User: Which surface of this bacterial histidine kinase does my 66-residue minibinder cover?

Target: MIKVSELLKNKGHDVWSIGPDASVYDAIKLMADKEVGALIVIEDSKLVGVISERDYARKVILKGQSSKDMQIKEIMTTRVIYTKPEQTVEECMALMTEKHIRHLPIIEGEQLVGIISIGDLVKSIIAEQRFIIEQLGKYISG

Starting binder: SNIKKIYKTMLVRLFQILKIMDDNGDDEDEDIVFSVANEIFKGMDQGKLSKKTIKKFDKLVKKYSQ

Computed backbone of the complex, before any changes:
């Protein structure tokens, strides 16, 4: 069973954050620059939300609004569901399924230590399956 | 153990479908995908999955597999 801690080891522990009063445009630019699909929203050293490309698409683009004229707090997800490093990838899939979410911040002892996406979970499971198949191939052909 | 591996594979495919939907900006089947995923998680606990759930899964896979 792959744990979140192992997944973060491969992905990296970098967590990109932004303030709730910044523009949605600044958030999208940061997501693009860092090649991530979501940011943690921090105010006064506290996690207050998550903003994603999905929020932008649904709450700004489809409504014909400008990302430069909107603040992150206007569209961010404020009921933040999170998990911890000792949880398994399968348990994270169950949580994302139950809560209808695509991103999970990772908290260890009140500290934000990472964030994972549905893409990260899928990639982790596929890599494990590919590794197992490769080991079986070496055993059989060797 | 083989049944759990099958269910895990089905969940991965559903999450891949969610990613495709997100990349395309298409929410049409979001509720169905999450509903089928929830039923698969329940089926892992109970050791069985209904024919209705399997049909929904197959339909989603066909639609998003091209």
């Amino acid at each position: 069973m792959i744990k979140v801690s192992e997944l973060l080891k491969n992905k990296g522990h970098d967590v990109w954050s932004i303030g709730p009063d910044a523009s949605v445009y600044d958030a999208i630019k940061l997501m693009a620059d860092k090649e991530v699909g979501a940011l943690i929203v921090i105010e006064d050293s506290k996690l207050v939300g998550v903003i994603s490309e999905r929020d932008y698409a649904r709450k700004v683009i489809l409504k014909g609004q400008s990302s430069k004229d909107m603040q992150i707090k206007e569209i961010m997800t404020t009921r933040v569901i999170y998990t911890k490093p000792e949880q398994t990838v399968e348990e994270c899939m169950a949580l994302m399924t139950e809560k209808h979410i695509r991103h999970l911040p990772i908290i260890e002892g009140e500290q934000l230590v990472g964030i994972i996406s549905i893409g990260d979970l899928v990639k982790s499971i596929i890599a494990e399956q590919r590794f197992i198949i490769e080991q079986l191939g070496k055993y059989i052909s060797g | 153990s083989n049944i759990k591996k099958i269910y895990k594979t089905m969940l991965v495919r559903l999450f891949q479908i969610l990613k495709i939907m997100d990349d395309n900006g298409d929410d049409e089947d979001e509720d169905i995908v999450f509903s089928v995923a929830n039923e698969i998680f329940k089926g892992m606990d109970q050791g069985k999955l209904s024919k209705k759930t399997i049909k929904k899964f197959d339909k989603l896979v066909k639609k998003y597999s091209q």

Model: It covers a mostly helical patch, where the target's M93, M96, I118, V122 and I125 form a hydrophobic surface bordered by acidic E90 and basic R54, R58 and R102. The binder meets it with helix 1, helix 2 and the loop between them. All structures and binding effects here are computed rather than measured. Each mutant is compared with the parent, meaning the best design so far.

User: What does the replacement K8→F do in the binder's helix 1?

Model: Predicted affinity rises. K8 forms salt bridges with the target's E90 and E128 and lies against E90 and I125. F8 gives up the bridges, keeps the packing and also reaches M93, which suggests that covering nonpolar surface is worth more here than pairing charges. This mutant becomes the parent.

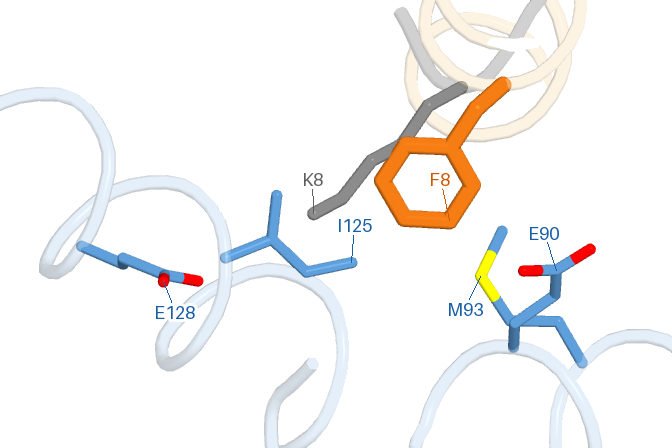
K8→F, with the old side chain in gray, the new one in orange, and target residues E90, M93, I125 and E128 in blue. Throughout, dashed lines are the polar contacts of just the one model drawn; the text counts only contacts that most of the models share.

User: What about L11→F, F15→Y, L18→Y and F34→Y together?

Model: This mutant is far less likely to bind, by the model, and cannot be placed reliably. In the parent, L11 grazes the target's M93, F15 sits on M93, M96 and I118, L18 meets I118, and F34 lies across T97, H100 and R102. Added bulk or buried hydroxyls may spoil the fit, but no single replacement can be blamed.

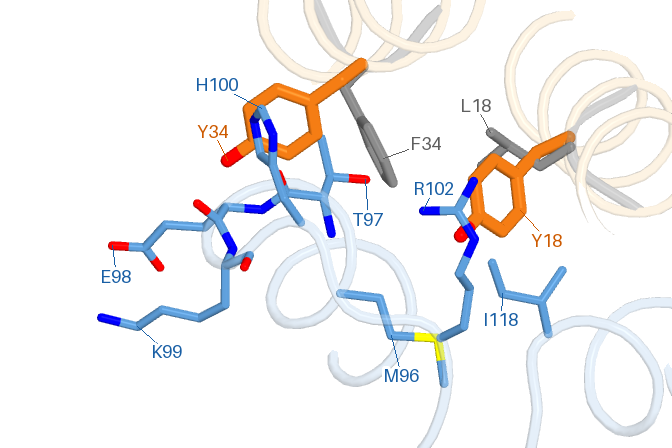
F34→Y and L18→Y overlaid on the parent's pose, near target residues M96, T97, H100, R102 and I118.

User: And L11→K alone?

Model: It is predicted to destabilize the complex. Leucine's glancing contact with the target's M93 gives way to a salt bridge with E90, while the binder's E30 stops packing against R102. The new bridge may not repay the cost of putting a charge beside hydrophobic surface.

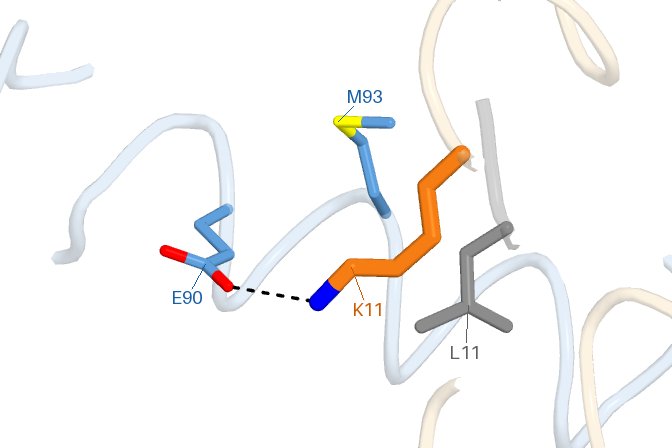
L11→K beside the target's E90 and M93.

User: How does F41→S in helix 2 fare?

Model: Predicted affinity falls. The ring covers the target's M93, A94 and T97, whereas serine only brushes A94. Elsewhere the binder's V12 gains contact with M93 and E30 loses its packing on R102. Serine is probably too small and polar to cover this patch.

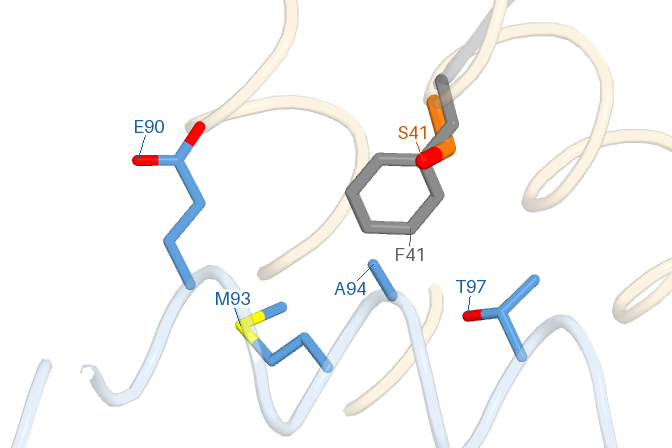
F41→S with target residues E90, M93, A94 and T97.

User: What happens with D22→P in helix 1?

Model: By the model, the mutant is less likely to bind. D22 rests against the target's R102 and pairs with its charge, while proline makes only a backbone hydrogen bond to it. The binder's L18 and G25 gain backbone hydrogen bonds to R102 and R58 respectively, but E30 and F34 no longer pack against R102. Both the missing charge and proline's tendency to distort helices could contribute.

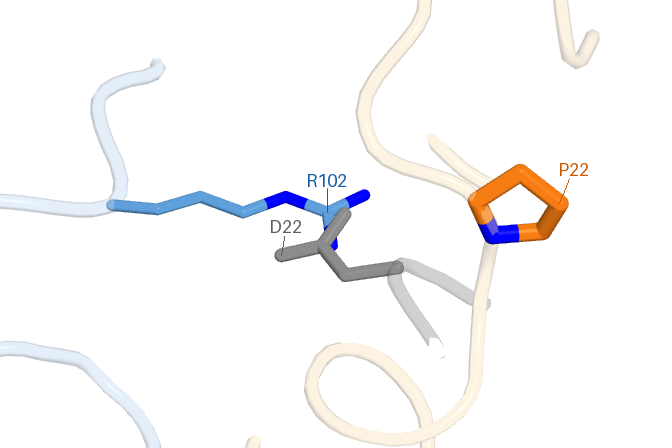
D22→P next to the target's R102.

User: Back at position 41, what does F41→I do?

Model: Predicted affinity is about the same, so the parent keeps F41. Isoleucine holds on to the target's A94 and T97 and loses M93, which the binder's L11 now rests against. Set beside serine, this suggests that the site needs some hydrophobic bulk, though not necessarily a ring.

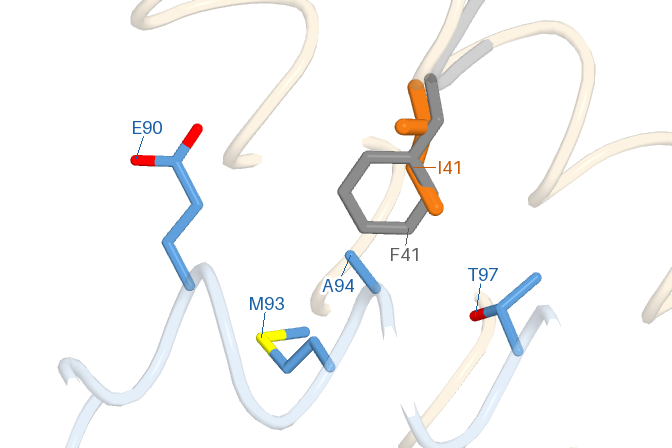
F41→I with the target's E90, M93, A94 and T97.

User: And F15→V in helix 1?

Model: It is predicted to destabilize the complex severely. F15 spans the target's M93, M96 and I118, and with valine no dependable pose emerges. A short, branched side chain probably cannot fill that space, so being hydrophobic seems insufficient here.

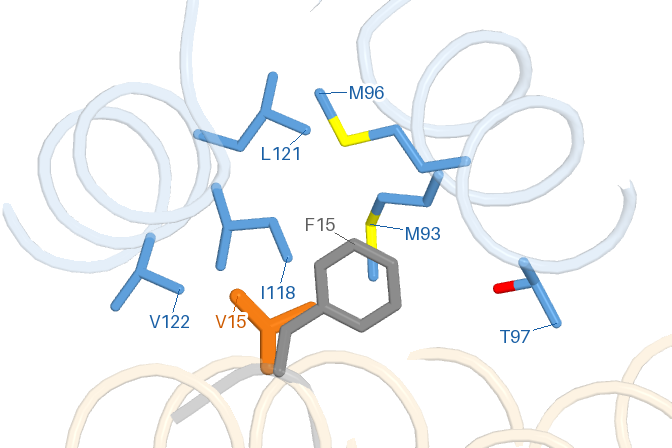
F15→V superimposed on the parent's pose, among target residues M93, M96, I118, L121 and V122.

User: What if L18→Q, D22→L, D27→G and E30→A are combined?

Model: Predicted affinity falls steeply. The binder adopts a different pose, in which none of these positions keeps a lasting contact. In the parent, L18 touches the target's I118, while salt bridges join D22 to R102, the loop's D27 to R58, and E30 to R54, R58 and R102. The acids plausibly orient the binder, although their loss cannot be separated from that of L18.

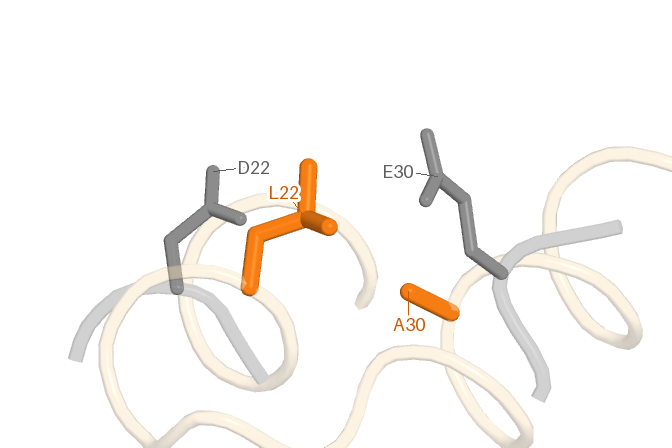
E30→A and D22→L, with the old binder laid onto the new pose and no target residue near enough to draw.

User: How about E30→I, F34→L, A37→S and F41→N, all in helix 2?

Model: The mutant is much less likely to bind, by the model, and its placement is uncertain. The parent uses E30 to pair with the target's arginines, and F34, A37 and F41 to surround T97. Changing charge and packing at once may leave this helix little to hold with, but the individual effects are unresolved.

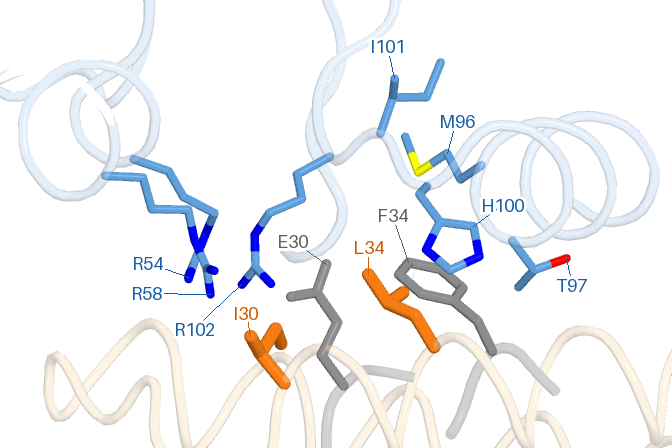
F34→L and E30→I with target residues R54, R58, T97, H100 and R102.

User: What comes of F8→Y, L11→I, F15→R and F41→Y?

Model: Predicted affinity falls sharply, and there is no trustworthy pose to inspect. The parent's F8, F15 and F41 all press on the target's M93, with L11 just grazing it. Burying arginine at position 15 is a plausible cause, though this mutant does not isolate it.

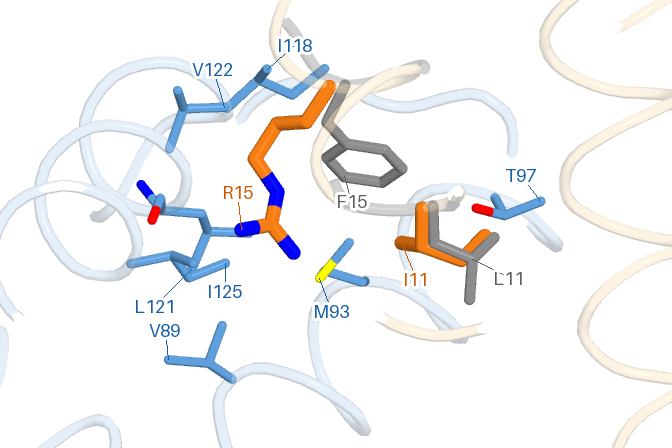
F15→R and L11→I overlaid on the parent's pose, near the target's V89, M93, I118, L121 and I125.

User: What does F34→L do by itself?

Model: The mutant is about as likely to bind as the parent, by the model, and is not carried forward. Leucine keeps the target's T97 and H100, while both it and the binder's E30 lose packing against R102. That packing appears dispensable, and F34→L alone does not account for the result of the combined helix 2 mutant.

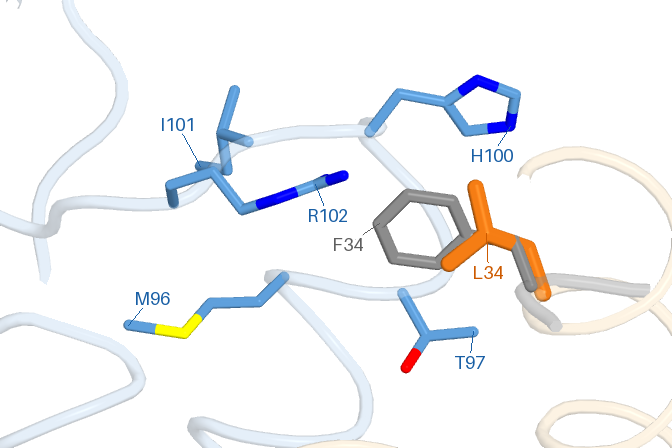
F34→L beside target residues M96, T97, H100, I101 and R102.

User: And F34→W?

Model: This replacement is predicted to stabilize the complex. As with leucine, contacts with the target's T97 and H100 remain, and positions 34 and 30 stop packing against R102. Tryptophan also reaches M96, so its larger ring probably helps by covering more nonpolar surface. The parent now carries F8 and W34.

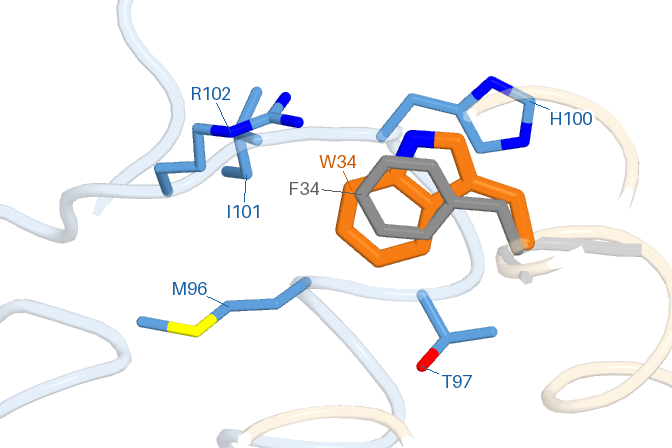
F34→W beside target residues M96, T97, H100, I101 and R102.

User: What about K19→L in helix 1?

Model: Predicted affinity hardly moves, and K19 stays. Lysine touches the target's G119, and leucine adds I118 and V122. The contacts do not explain why this broader packing brings no clear gain.

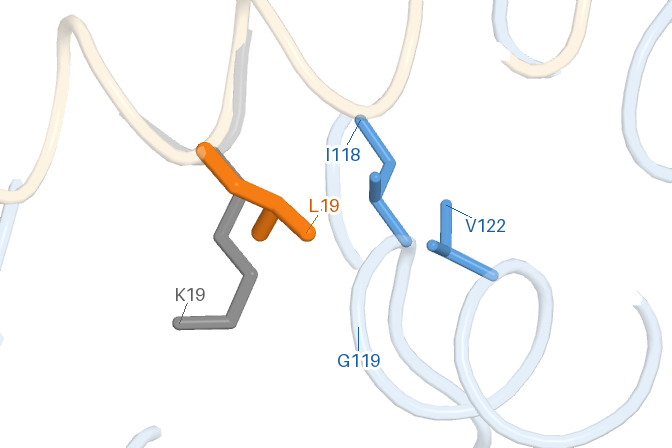
K19→L with the target's I118, G119 and V122.

User: How does V12→E turn out?

Model: It makes the design less likely to bind, by the model. Glutamate touches the target's I125 as valine does, but the binder's F8, a helical turn away, loses its packing on M93 and I125. A carboxylate here seems to disturb the neighbouring hydrophobic contacts.

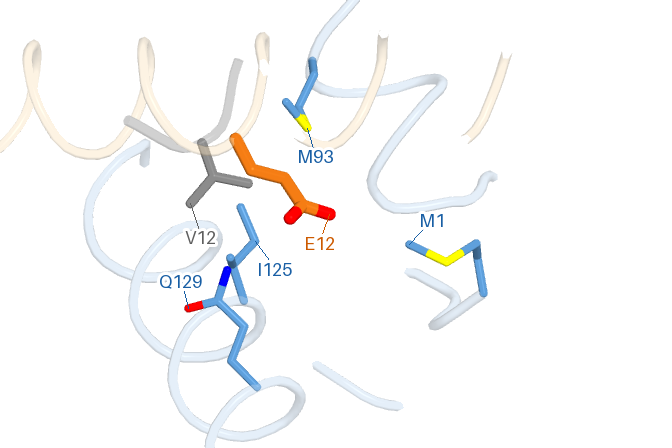
V12→E near target residues M1, M93, I125 and Q129.

User: And L18→I?

Model: It is predicted to leave the stability of the complex essentially unchanged, so L18 remains. Either isomer rests on the target's I118, suggesting that this helix 1 contact tolerates a change in branching.

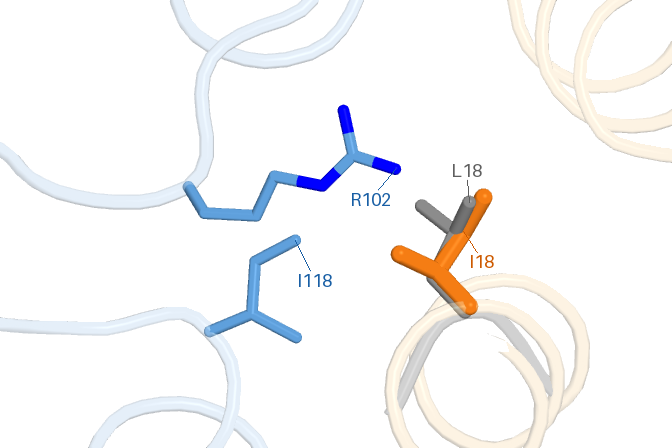
L18→I with the target's R102 and I118.

User: What do F15→W, D22→E, F41→Y and M44→Q do together?

Model: They are predicted to destabilize the complex greatly. W15 keeps the target's M93, M96 and I118, adds L121 and V122, and hydrogen-bonds to T97. However, E22 retains only the salt bridge to R102, losing R54, Y41 keeps only A94, and Q44 loses methionine's faint contact with E90.

Elsewhere, the binder's L18 gains a backbone hydrogen bond to R102 and N38 hydrogen-bonds to T97 and H100, but K19 leaves G119, W34 leaves M96 and A37 leaves T97. The larger side chains may shift the helices. Whatever the cause, richer contacts at one position need not improve the whole interface.

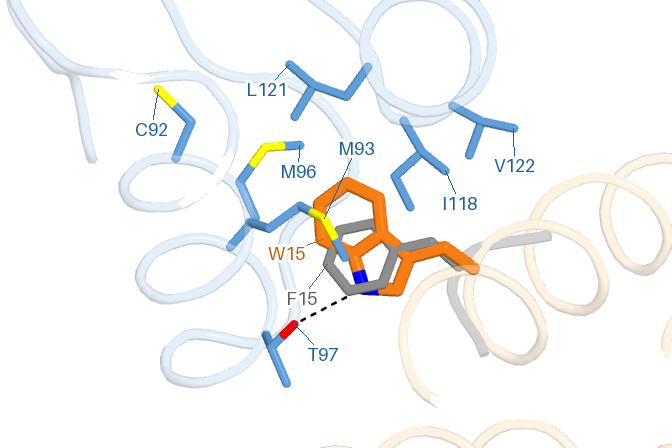
F15→W among target residues M93, M96, T97, I118, L121 and V122.

User: What does F15→V do in the parent that carries W34?

Model: Predicted affinity again falls a long way, with no reliable pose. Tryptophan at position 34 apparently cannot make up for removing the ring that covers the target's M93, M96 and I118.

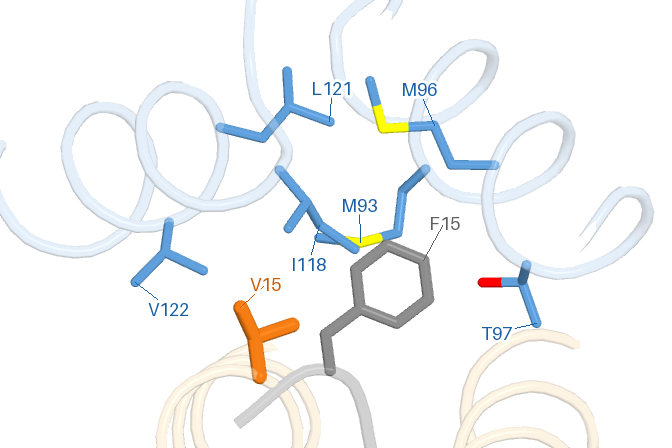
F15→V laid onto the parent's pose, with the target's M93, M96, T97 and I118.

User: How about V12→L, M21→D, G25→L and E30→Q?

Model: By the model, this mutant is far less likely to bind. L12 adds the target's V122 to I125, position 21 still has no stable contact, and loop position 25 skims R102 instead of R58. Q30 forms hydrogen bonds in place of salt bridges to R54 and R102. The binder's D22 also loses its hold on R102, and D27 its packing on R58. Weaker charge pairing is a reasonable explanation, but the replacements cannot be judged separately.

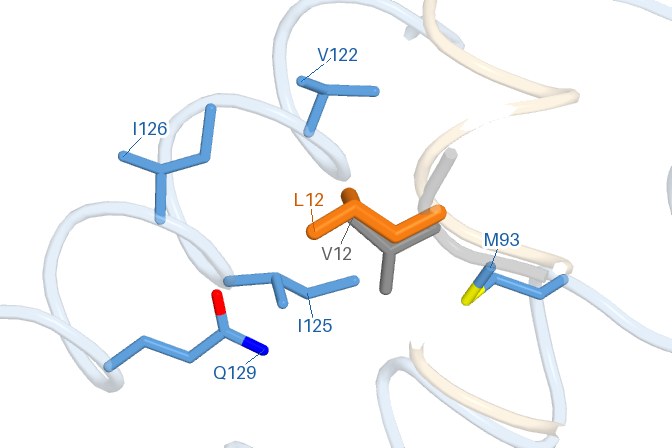
V12→L near target residues M93, V122, I125, I126 and Q129.

User: And K4→R, T9→Q, K19→L and E30→D?

Model: Predicted affinity rises, and this mutant becomes the parent. In helix 1, K4 and T9 have no persistent partners, whereas R4 forms a salt bridge with the target's E90 and Q9 hydrogen-bonds to Q129. L19 extends from G119 to I118 and V122, and D30 preserves the bridges to R54 and R102. Since K19→L alone changes little, the gain probably involves the other replacements or their combination with it.

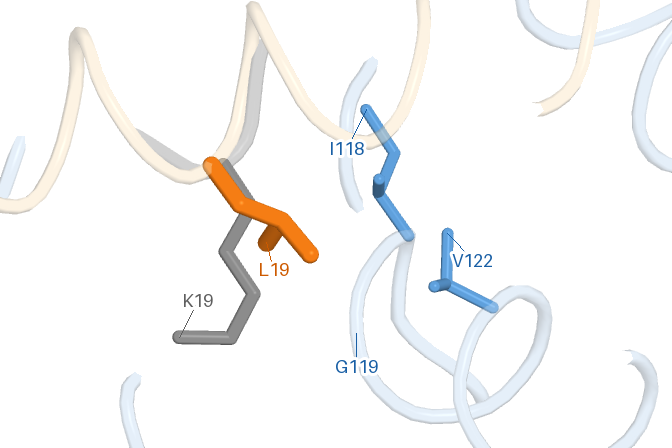
K19→L with target residues I118, G119 and V122.

User: Which design is best overall?

Model: It is the one carrying K4→R, K8→F, T9→Q, K19→L, E30→D and F34→W. Its predicted affinity is far above that of the starting binder, and its interface is modelled with confidence.

Final binder: SNIRKIYFQMLVRLFQILLIMDDNGDDEDDDIVWSVANEIFKGMDQGKLSKKTIKKFDKLVKKYSQ

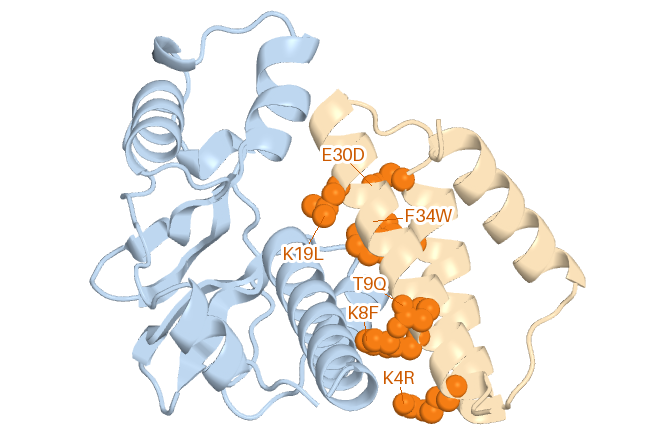
The whole final complex, with the target in pale blue, the binder in pale orange and the side chains that differ from the start as orange spheres.

User: So what does this target want from a binder?

Model: The predictions favor a hydrophobic centre built on the binder's F15, lying against the target's M93, M96 and I118. Around it they favor phenylalanine at position 8 over M93 and I125, tryptophan at 34 over M96, T97 and H100, and a sizeable nonpolar residue, phenylalanine or isoleucine, at 41. Leucine and isoleucine serve about equally at 18.

At the edge, they favor acids at binder positions 22, 27 and 30, facing the target's R54, R58 and R102, although the evidence for 27 and 30 comes only from combined replacements. R4, Q9, L19 and D30 are favored as a set.

The predictions argue against shrinking F15 to valine, or placing serine at 41, lysine at 11, glutamate at 12 or proline at 22. They also disfavor stripping away the acids or enlarging several central side chains at once.